# Tuning an antibody against a PilZ domain protein

The target is a PilZ domain-containing protein from Methylobacterium: MNERRIDERRRKDEAGLIAIDEHTTLPCIIYDISASGVRLILPETALVPDTFILHSACIEGIEVCRVVWRSDETIGATFSRTAA

The starting antibody Fv, numbered sequentially along each chain, is: VH: DVQLQESGPSLVKPSQTLSLTCSVTGDSRKKTFWSWIRKFPGNRLEYMGYVDDEGETKYNPSLKSRISITRDTSKNQYYLDLNSVTTEDTATYYCANIFLYYWGQGTLVTVSA VL: DIVLTQSPATLSVTPGNSVSLSCRASQSVSLFLHWYQQKSHESPRLLIKAASIRNSGIPSRFSGSGSGTDFTLSINSVETEDFGMYFCQQSYSGGWTFGGGTKLEIK

Here is the predicted structure of the unmutated complex.
């Protein structure tokens, strides 16, 4: 029997923080989220590196994200999971 | 460069629907979220809501029962409909991106009998 | 709704002097606070985003600070082109709201 996971996006509209380094964070809004990724909106996407750490209440723990695309104010990113 | 221009009637009667169009040039990526803002007499600003690149919206709760923001991506046009207007809806209406660094010129709409 | 209270309502200043404009939120908005300028007969202009990040093309005499509930826009050595209305705006949660504005005018 085949099981399929559908990577459904859920609208969140929740505050998040992008950690750029140990001392620098940028506020963002987690617009929607799925099992594999996230859309973020924020006023200055150019400051976000291609790999970043995302923190929020709707993400238990810390998520490492990789930018897939960006506009002036929107980022589409995938979660990068490091295998132990 | 992104440019925005509002258009529509400058006078609307009470109880009718206020309908405005925002025409956009220079948005080649089509990923921008577009918003509407209004400025009342007396310098009060209100963020009305926005529409995303896929047509989903978020509205100011105070307007949620009366407001509709839609898009026609093929025309690069975004629309505001505000139902059941009263004289309290008299304002200058602006379209903008979600964080408001691209603004239209604004269009004054008067609601009067 | 998150209420943003700007003070003072009107600020009279001689060009060359420095000023600070206050914006206080009724609950924390973290860093999701933005500042706009609107001169007569113009559309608003974004000055500061995310509390402290100057928008492209904004002169360095403008700066923002604060987090949570208390925010400040500072203008060092006010110039004659700086007179007009200044608004704060939050994008943290709920319906996004503006402050009531501060009018900066020549003394």
């Amino acid at each position: 029997m085949n099981e399929r996971r559908i990577d459904e996006r859920r609208r969140k509209d929740e505050a998040g923080l992008i950690a750029i380094d140990e001392h620098t964070t940028l506020p963002c809004i987690i617009y929607d989220i799925s099992a594999s990724g996230v859309r973020l909106i924020l006023p200055e996407t150019a400051l976000v590196p291609d790999t970043f750490i995302l923190h929020s209440a709707c993400i238990e723990g810390i998520e490492v994200c990789r930018v897939v695309w960006r506009s002036d104010e929107t980022i589409g990113a995938t979660f990068s999971r490091t295998a132990a | 460069d992104v440019q925005l221009q509002e258009s529509g009637p400058s006078l609307v009667k009470p109880s009718q629907t206020l309908s405005l169009t925002c025409s956009v040039t220079g948005d080649s990526r089509k990923k921008t979220f577009w918003s509407w803002i209004r400025k009342f007499p007396g310098n009060r600003l209100e963020y009305m809501g926005y529409v995303d690149d896929e047509g989903e919206t978020k509205y100011n709760p105070s307007l949620k029962s009366r407001i509709s923001i839609t898009r026609d991506t093929s025309k690069n046009q975004y629309y505001l409909d505000l139902n059941s207007v009263t004289t309290e809806d008299t304002a200058t209406y602006y379209c903008a991106n979600i964080f408001l660094y691209y603004w239209g010129q604004g269009t004054l709409v008067t609601v009067s009998a | 709704d998150i209420v943003l209270t700007q003070s003072p309502a009107t600020l009279s200043v001689t060009p060359g002097n420095s000023v600070s404009l206050s914006c206080r939120a009724s609950q924390s908005v973290s860093l999701f606070l933005h500042w706009y300028q609107q001169k007569s007969h113009e559309s608003p202009r974004l000055l500061i985003k995310a509390a402290s990040i100057r928008n492209s093309g904004i002169p360095s005499r403008f700066s923002g600070s604060g987090s949570g509930t208390d925010f400040t826009l500072s203008i060092n050595s006010v110039e004659t082109e700086d007179f007009g209305m200044y608004f704060c705006q939050q994008s943290y949660s709920g319906g996004w709201t503006f402050g009531g504005g501060t009018k900066l005018e020549i003394k």

Nothing here was measured in a lab, and both the structures and the effect of each mutation are computer predictions.

1. Heavy-chain I98L, in CDR-H3, is predicted to stabilize the complex. Ile98 rests against the target's Glu73, whereas leucine reaches the target's Ile41 and hydrogen-bonds to Glu73 through its own backbone. Leucine branches one carbon farther from the main chain, which may let it meet the hydrophobic Ile41 while the loop settles beside Glu73. The gain comes even though heavy-chain Phe33 lets go of the target's Thr74 and light-chain Trp96 loses the target's Ile29. This variant becomes the parent, the design on which further mutations are made.

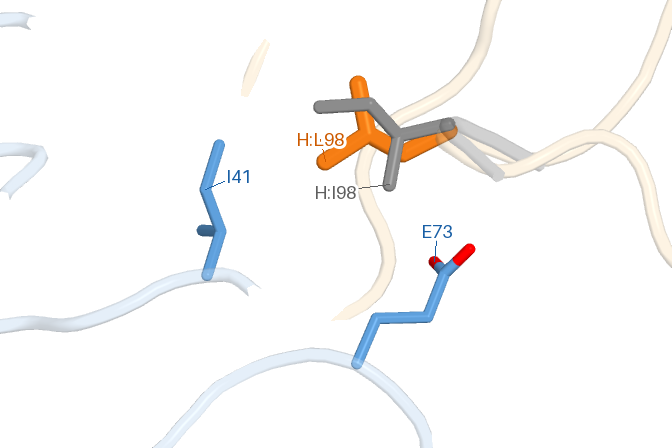
Heavy-chain I98L beside the target's Ile41 and Glu73, with the old side chain in gray, the new one in orange and target residues in blue. Only one of the repeated predictions is pictured each time, with dashes for its possible hydrogen bonds; the text counts only contacts that most of the models share.

2. Heavy-chain Y101H, also in CDR-H3, is predicted to make the complex more stable. Tyr101 lies against the target's Pro43 and Glu73 and hydrogen-bonds to the Pro43 backbone, while the histidine makes no lasting contact with the target. The contacts therefore do not explain the improvement, although a smaller ring might be easier to accommodate here. His101 joins Leu98 in the parent.

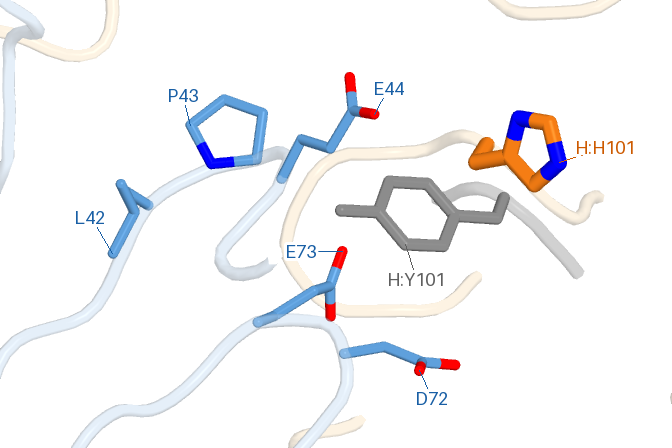
Heavy-chain Y101H with the target's Leu42, Pro43, Glu44, Asp72 and Glu73.

3. Combining heavy-chain K31V, D52I and F99W with light-chain L31N is predicted to destabilize the complex severely. In the heavy chain, Val31 gives up the lysine's contacts with the target's Trp69 and Ser71, and Ile52 still touches the target's Tyr31 but cannot hydrogen-bond to it as aspartate does. Trp99 covers the same target residues as Phe99 (Ile41, Leu42, Pro43 and Glu73), trading a hydrogen bond to Glu73 for one to the Leu42 backbone. Light-chain Asn31 stays on the target's Pro27. Elsewhere, CDR-H1 gains backbone hydrogen bonds to the target's Asp72 and Glu73, and heavy-chain Asp53 loses its salt bridge to the target's Arg39. No single mutation can be blamed, and none is kept.

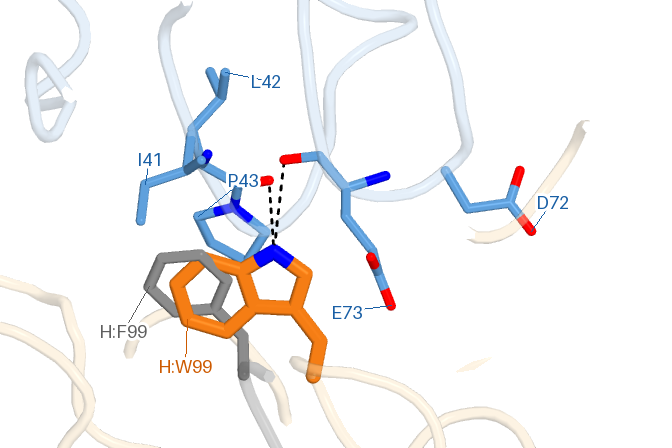
Heavy-chain F99W with the target's Ile41, Leu42, Pro43, Asp72 and Glu73.

4. With heavy-chain F33H, in CDR-H1, the prediction is a large loss of stability. In the parent, Phe33 sits against the target's Tyr31 and Ile41, an aromatic and an aliphatic side chain that together offer a hydrophobic surface. With histidine, the antibody cannot be placed reliably on the target. Histidine is also a flat ring, but it is smaller and much more polar, so ring shape alone appears insufficient. The parent keeps Phe33.

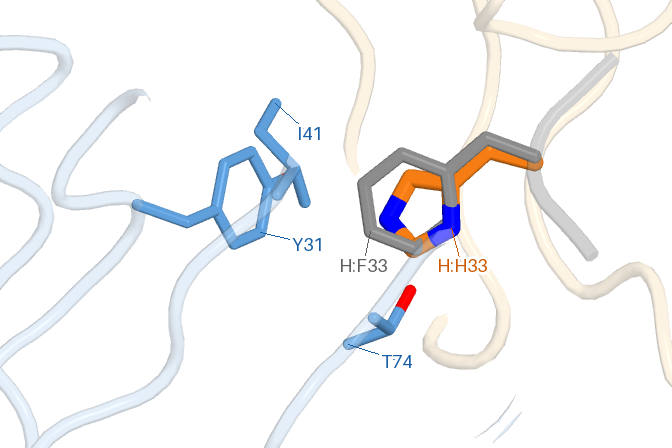
Heavy-chain F33H, overlaid on the parent's pose, with the target's Tyr31, Ile41 and Thr74.

5. Heavy-chain F33L together with light-chain L31F, H34F and Y92E is predicted to destabilize the complex strongly. Heavy-chain Leu33 holds on to the target's Tyr31 but no longer reaches Ile41. In the light chain, Phe31 takes over the contact with the target's Pro27, and Phe34 leans on the target's Pro43, which histidine only grazes. Glu92 abandons the target's Ala15, and light-chain Phe32 and Ala50 lose Ala15 and Pro27, respectively. Thinner hydrophobic coverage is a plausible cause, though the individual effects cannot be separated. The parent is unchanged.

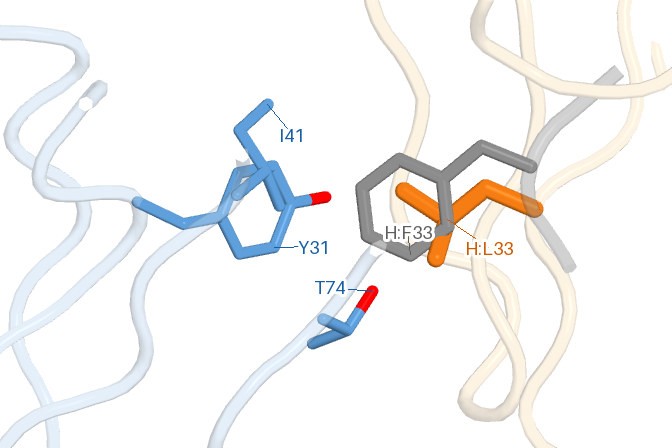
Heavy-chain F33L with the target's Tyr31, Ile41 and Thr74.

6. A much less stable complex is predicted for heavy-chain T32K, in CDR-H1. Thr32 has no regular partner on the target, while Lys32 forms a backbone hydrogen bond to the target's Glu73. The antibody also moves, gaining a salt bridge to the target's Asp72 and contacts with its Asp13, but heavy-chain Phe33, Tyr50 and Asp52 all stop lying against the target's Tyr31. The new polar contacts seem a poor exchange for covering that ring. Thr32 stays, and may help set the loop's position without touching the target.

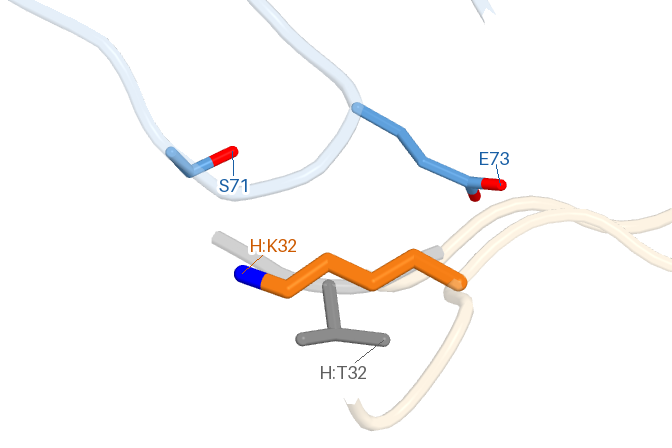
Heavy-chain T32K near the target's Ser71 and Glu73.

7. Heavy-chain F33Q is predicted to destabilize the complex sharply. Phenylalanine's contacts with the target's Tyr31 and Ile41 give way to a model with no dependable binding arrangement. Glutamine is flexible and ends in an amide that is costly to bury without hydrogen-bond partners. Taken with the histidine and leucine variants, this suggests that the position needs a nonpolar side chain broad enough to span both target residues. The mutation is dropped.

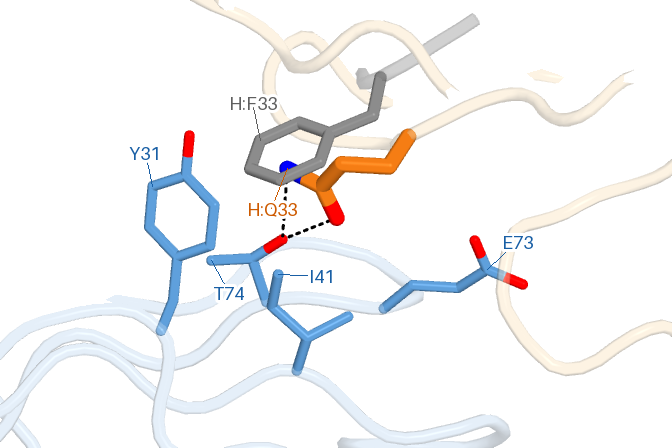
Heavy-chain F33Q with the target's Tyr31, Ile41, Glu73 and Thr74.

8. Heavy-chain K31I and F99R, made alongside light-chain L31T and H34W, are predicted to cost the complex a great deal of stability. The docking is too uncertain to assign new contacts. In the parent, heavy-chain Phe99 covers the target's Ile41, Leu42 and Pro43, a nonpolar stretch that probably suits arginine poorly despite the glutamates nearby. The variant also replaces heavy-chain Lys31 at the target's Trp69 and Ser71, shortens light-chain Leu31 at the target's Pro27, and adds bulk near Pro43. Any of these could contribute, and all are discarded.

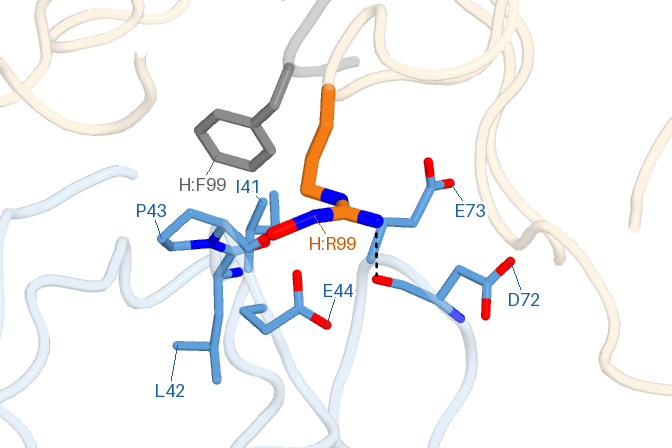
Heavy-chain F99R with the target's Ile41, Leu42, Pro43, Glu44, Asp72 and Glu73.

9. Light-chain G94S, in CDR-L3, is predicted to leave stability essentially unchanged. Neither glycine nor serine engages the target consistently. Nearby, the target's Ile29 switches partners from light-chain Phe32 to Trp96, so it remains covered. The loop seems to tolerate a small side chain here without benefiting from it, and the parent retains Gly94.

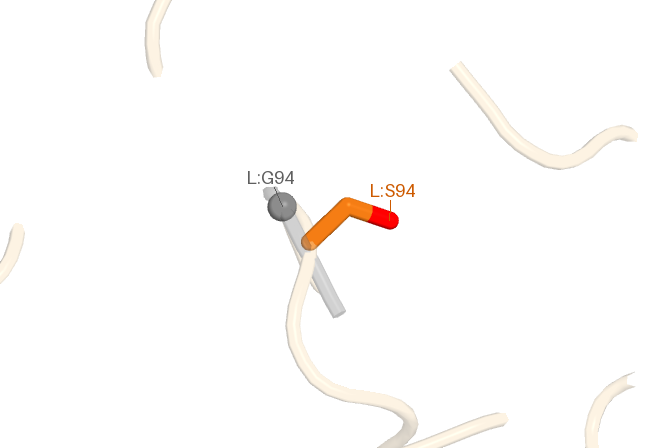
Light-chain G94S, with no target residue near enough to be shown.

10. Heavy-chain K31N and D52T plus light-chain F32L and S91T are predicted to stabilize the complex. Heavy-chain Asn31 leaves the target's Trp69 and Ser71 and only brushes Asp72 and Glu73, while Thr52 loses the hydrogen bond to the target's Tyr31. Light-chain Leu32 keeps just Pro27 from the target patch of Ala15, Pro27, Cys28 and Ile29 that phenylalanine covers. Light-chain Thr91, like serine, merely skims Ile29, and the salt bridge from heavy-chain Asp53 to the target's Arg39 disappears. The gains are in CDR-H3, where Leu98 now rests against the target's Glu73 and His101 hydrogen-bonds to both Glu73 and the Pro43 backbone. The mutations may together let this loop seat better, though none can be credited alone. All four enter the parent.

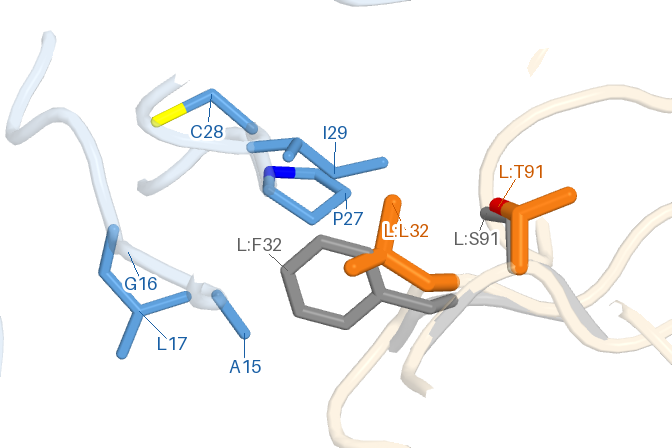
Light-chain F32L and S91T with the target's Ala15, Gly16, Leu17, Pro27, Cys28 and Ile29.

11. For light-chain L31V, in CDR-L1, the model predicts strong destabilization. Valine still touches the target's Pro27, but light-chain Ile53 loses the target's Leu47 and Trp96 loses the target's Ile29. The shorter side chain may change how the whole light chain sits. Asparagine, phenylalanine and threonine at this position also appear in much poorer variants, which fits a preference for leucine, although only valine is tested alone. Leu31 remains.

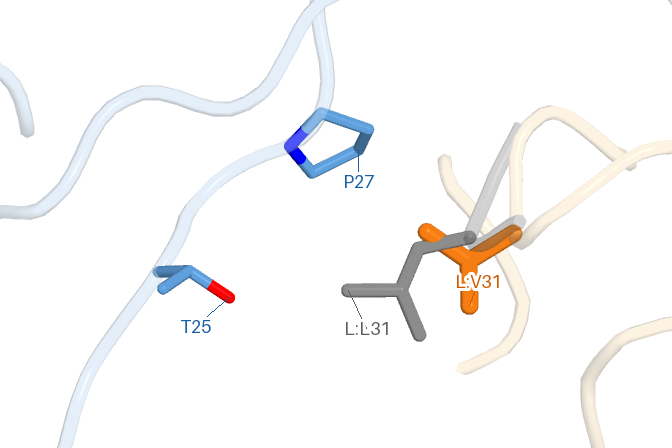
Light-chain L31V with the target's Thr25 and Pro27.

12. Heavy-chain T57D, in CDR-H2, is predicted to be about neutral for the complex. Both residues hydrogen-bond to the target's Arg11 through their backbone, which probably explains why the side chain matters little, and the added negative charge forms no salt bridge. Heavy-chain Asn31 gains a hydrogen bond to the target's Asp72, while Leu98 stops resting against Glu73. The mutation is not carried forward.

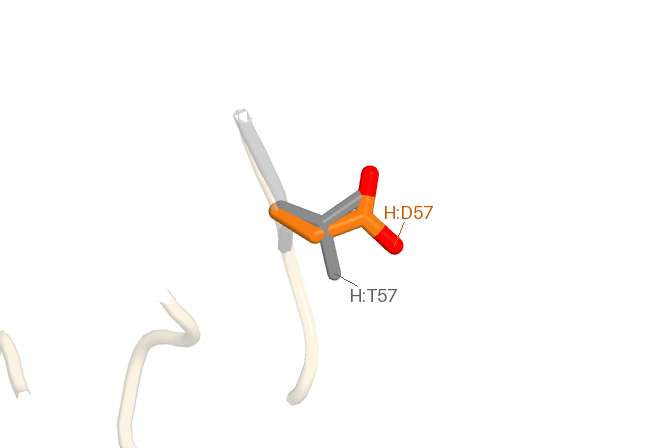
Heavy-chain T57D, shown without target residues because none is close enough to draw.

13. Predicted stability hardly moves with light-chain I53N, in CDR-L2. Isoleucine lies against the target's Leu47, and asparagine keeps only a glancing contact. Since a polar replacement is tolerated, this hydrophobic pairing probably contributes little, which also suggests that its loss is not the main problem in variant 11. The parent keeps Ile53.

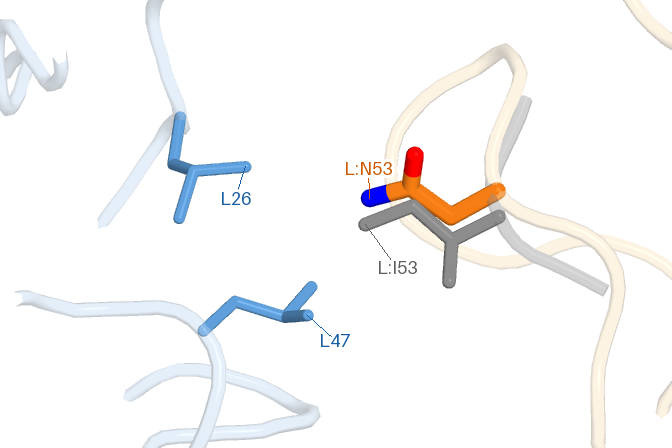
Light-chain I53N with the target's Leu26 and Leu47.

14. The set of heavy-chain T57F and L98V with light-chain Y92V and W96F is predicted to destabilize the complex greatly. Heavy-chain Phe57 preserves the backbone hydrogen bond to the target's Arg11, though Tyr50 loses its own bond to that arginine. Val98 still touches the target's Glu73 but loses Ile41 and the backbone hydrogen bond, the very features leucine brought in variant 1. Light-chain Val92 leaves the target's Ala15, while Phe96 stays on Ile29. Val98 is a reasonable suspect, since it branches close to the backbone as isoleucine does, but it is not tested alone. The parent stands.

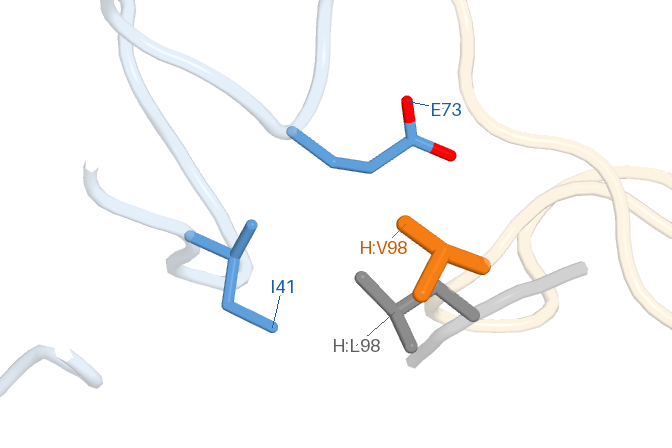
Heavy-chain L98V with the target's Ile41 and Glu73.

15. Heavy-chain E54Y, in CDR-H2, brings a steep predicted drop in stability. Glu54 forms a salt bridge with the target's Arg39, whereas tyrosine is uncharged and only grazes the target's Tyr31. Heavy-chain Asp53 no longer pairs with Arg39 in this parent, so the mutation leaves that arginine without an acidic partner from the antibody. This likely accounts for the loss, and Glu54 is retained.

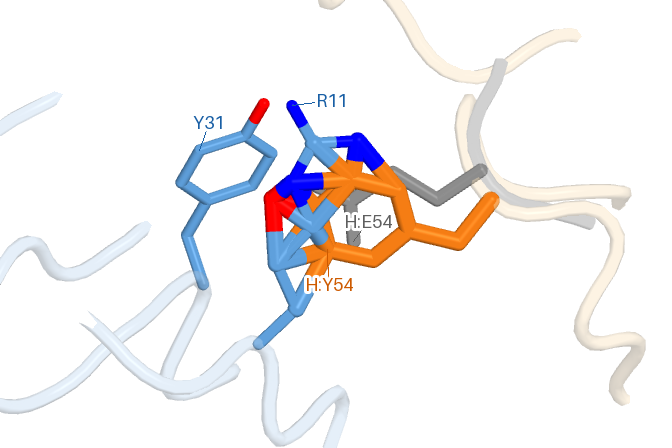
Heavy-chain E54Y near the target's Arg11 and Tyr31, with the parent overlaid on the variant's pose.

16. Heavy-chain N31D, T57N and L98V, joined by light-chain L32V, are predicted to leave the complex far less stable. The antibody docks differently. Heavy-chain Asp31 now meets the target's Tyr31, where asparagine lay near Asp72 and Glu73, and Asn57 loses the hydrogen bond to the target's Arg11. Val98 leaves the target's Ile41 and Glu73 for a faint contact with Ile29, although light-chain Val32 remains on Pro27. Placing an aspartate beside acidic target residues could encourage the move, as could shortening Leu98, but the causes are entangled. None of the mutations is adopted.

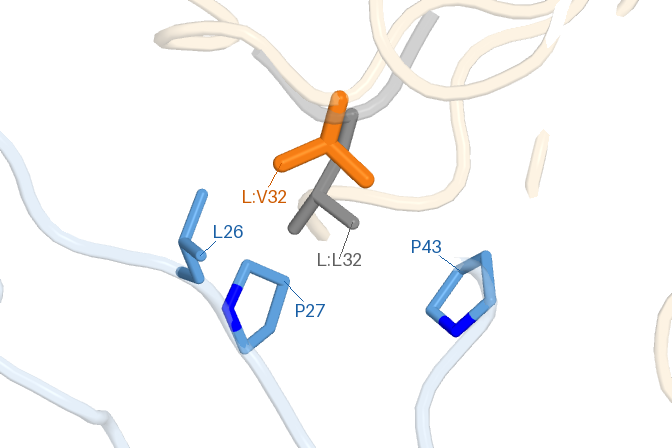
Light-chain L32V with the target's Leu26, Pro27 and Pro43, the parent overlaid on the variant's pose.

17. Heavy-chain T52L and E56N with light-chain I53L and Y92I are predicted to destabilize the complex substantially. Heavy-chain Leu52 reaches the target's Tyr31 and Ile41, more than threonine manages, but Asn56 loses the glutamate's salt bridge to the target's Arg11 and its contact with Tyr31. Light-chain Leu53 adds the target's Glu44 to Leu47, and Ile92 moves from the target's Ala15 to Pro27. The antibody slides, and heavy-chain Tyr50 and Thr57 lose their hydrogen bonds to Arg11, which pairs with Asp53 instead. The extra hydrophobic contact apparently cannot offset this rearrangement, whichever mutation drives it. The parent is kept.

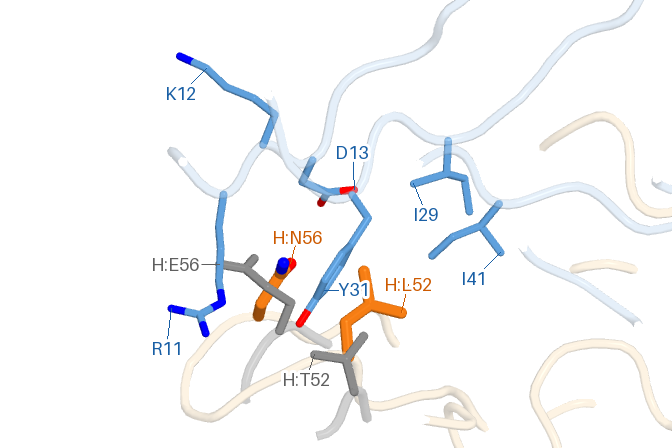
Heavy-chain E56N and T52L with the target's Arg11, Lys12, Asp13, Ile29, Tyr31 and Ile41, the parent overlaid on the variant's pose.

The best design overall is variant 10, carrying heavy-chain K31N, D52T, I98L and Y101H and light-chain F32L and S91T. Its interface is modelled with confidence, and its complex is predicted to be far more stable than the starting one.

Its sequence is: VH: DVQLQESGPSLVKPSQTLSLTCSVTGDSRKNTFWSWIRKFPGNRLEYMGYVTDEGETKYNPSLKSRISITRDTSKNQYYLDLNSVTTEDTATYYCANLFLHYWGQGTLVTVSA VL: DIVLTQSPATLSVTPGNSVSLSCRASQSVSLLLHWYQQKSHESPRLLIKAASIRNSGIPSRFSGSGSGTDFTLSINSVETEDFGMYFCQQTYSGGWTFGGGTKLEIK

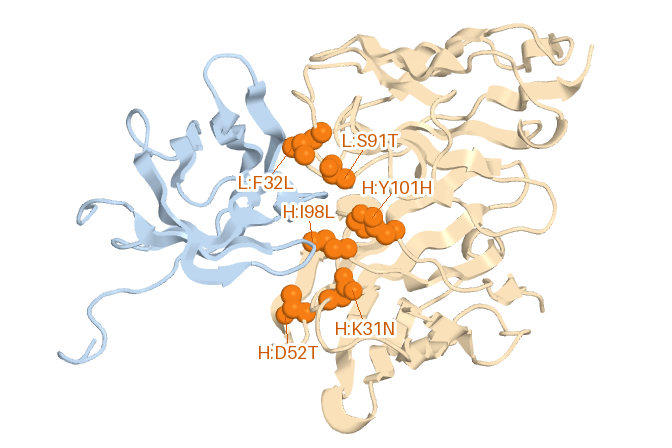
The final complex, with the target in pale blue, the antibody in pale orange and side chains that differ from the start as orange spheres.

The predictions favor a hydrophobic center on the target's Tyr31, Ile41, Leu42 and Pro43. Heavy-chain Phe33 spans Tyr31 and Ile41, and leucine at heavy-chain 98 reaches Ile41 where isoleucine and valine do not. Heavy-chain Phe99 covers Ile41 through Pro43, though its replacements are tested only in combinations. On the light-chain side, leucine is favored at position 31 over the target's Pro27, with Leu32 and Ala50 alongside, Tyr92 on the target's Ala15 and Trp96 on its Ile29.

Around that center, the models favor complementary charges and hydrogen bonds. Heavy-chain Glu54 pairs with the target's Arg39, heavy-chain Glu56 with its Arg11, and light-chain Lys49 with its Glu44. The target's Glu73 takes hydrogen bonds from heavy-chain Asn97, His101 and the CDR-H3 backbone. Heavy-chain 57 and light-chain 53 and 94 each tolerate a polar substitution without predicted gain. The changes to avoid are polar residues at heavy-chain 33, lysine at heavy-chain 32, shortening light-chain Leu31, removing the acid that faces Arg39, and adding contacts at the price of moving the antibody off Tyr31 or Arg11.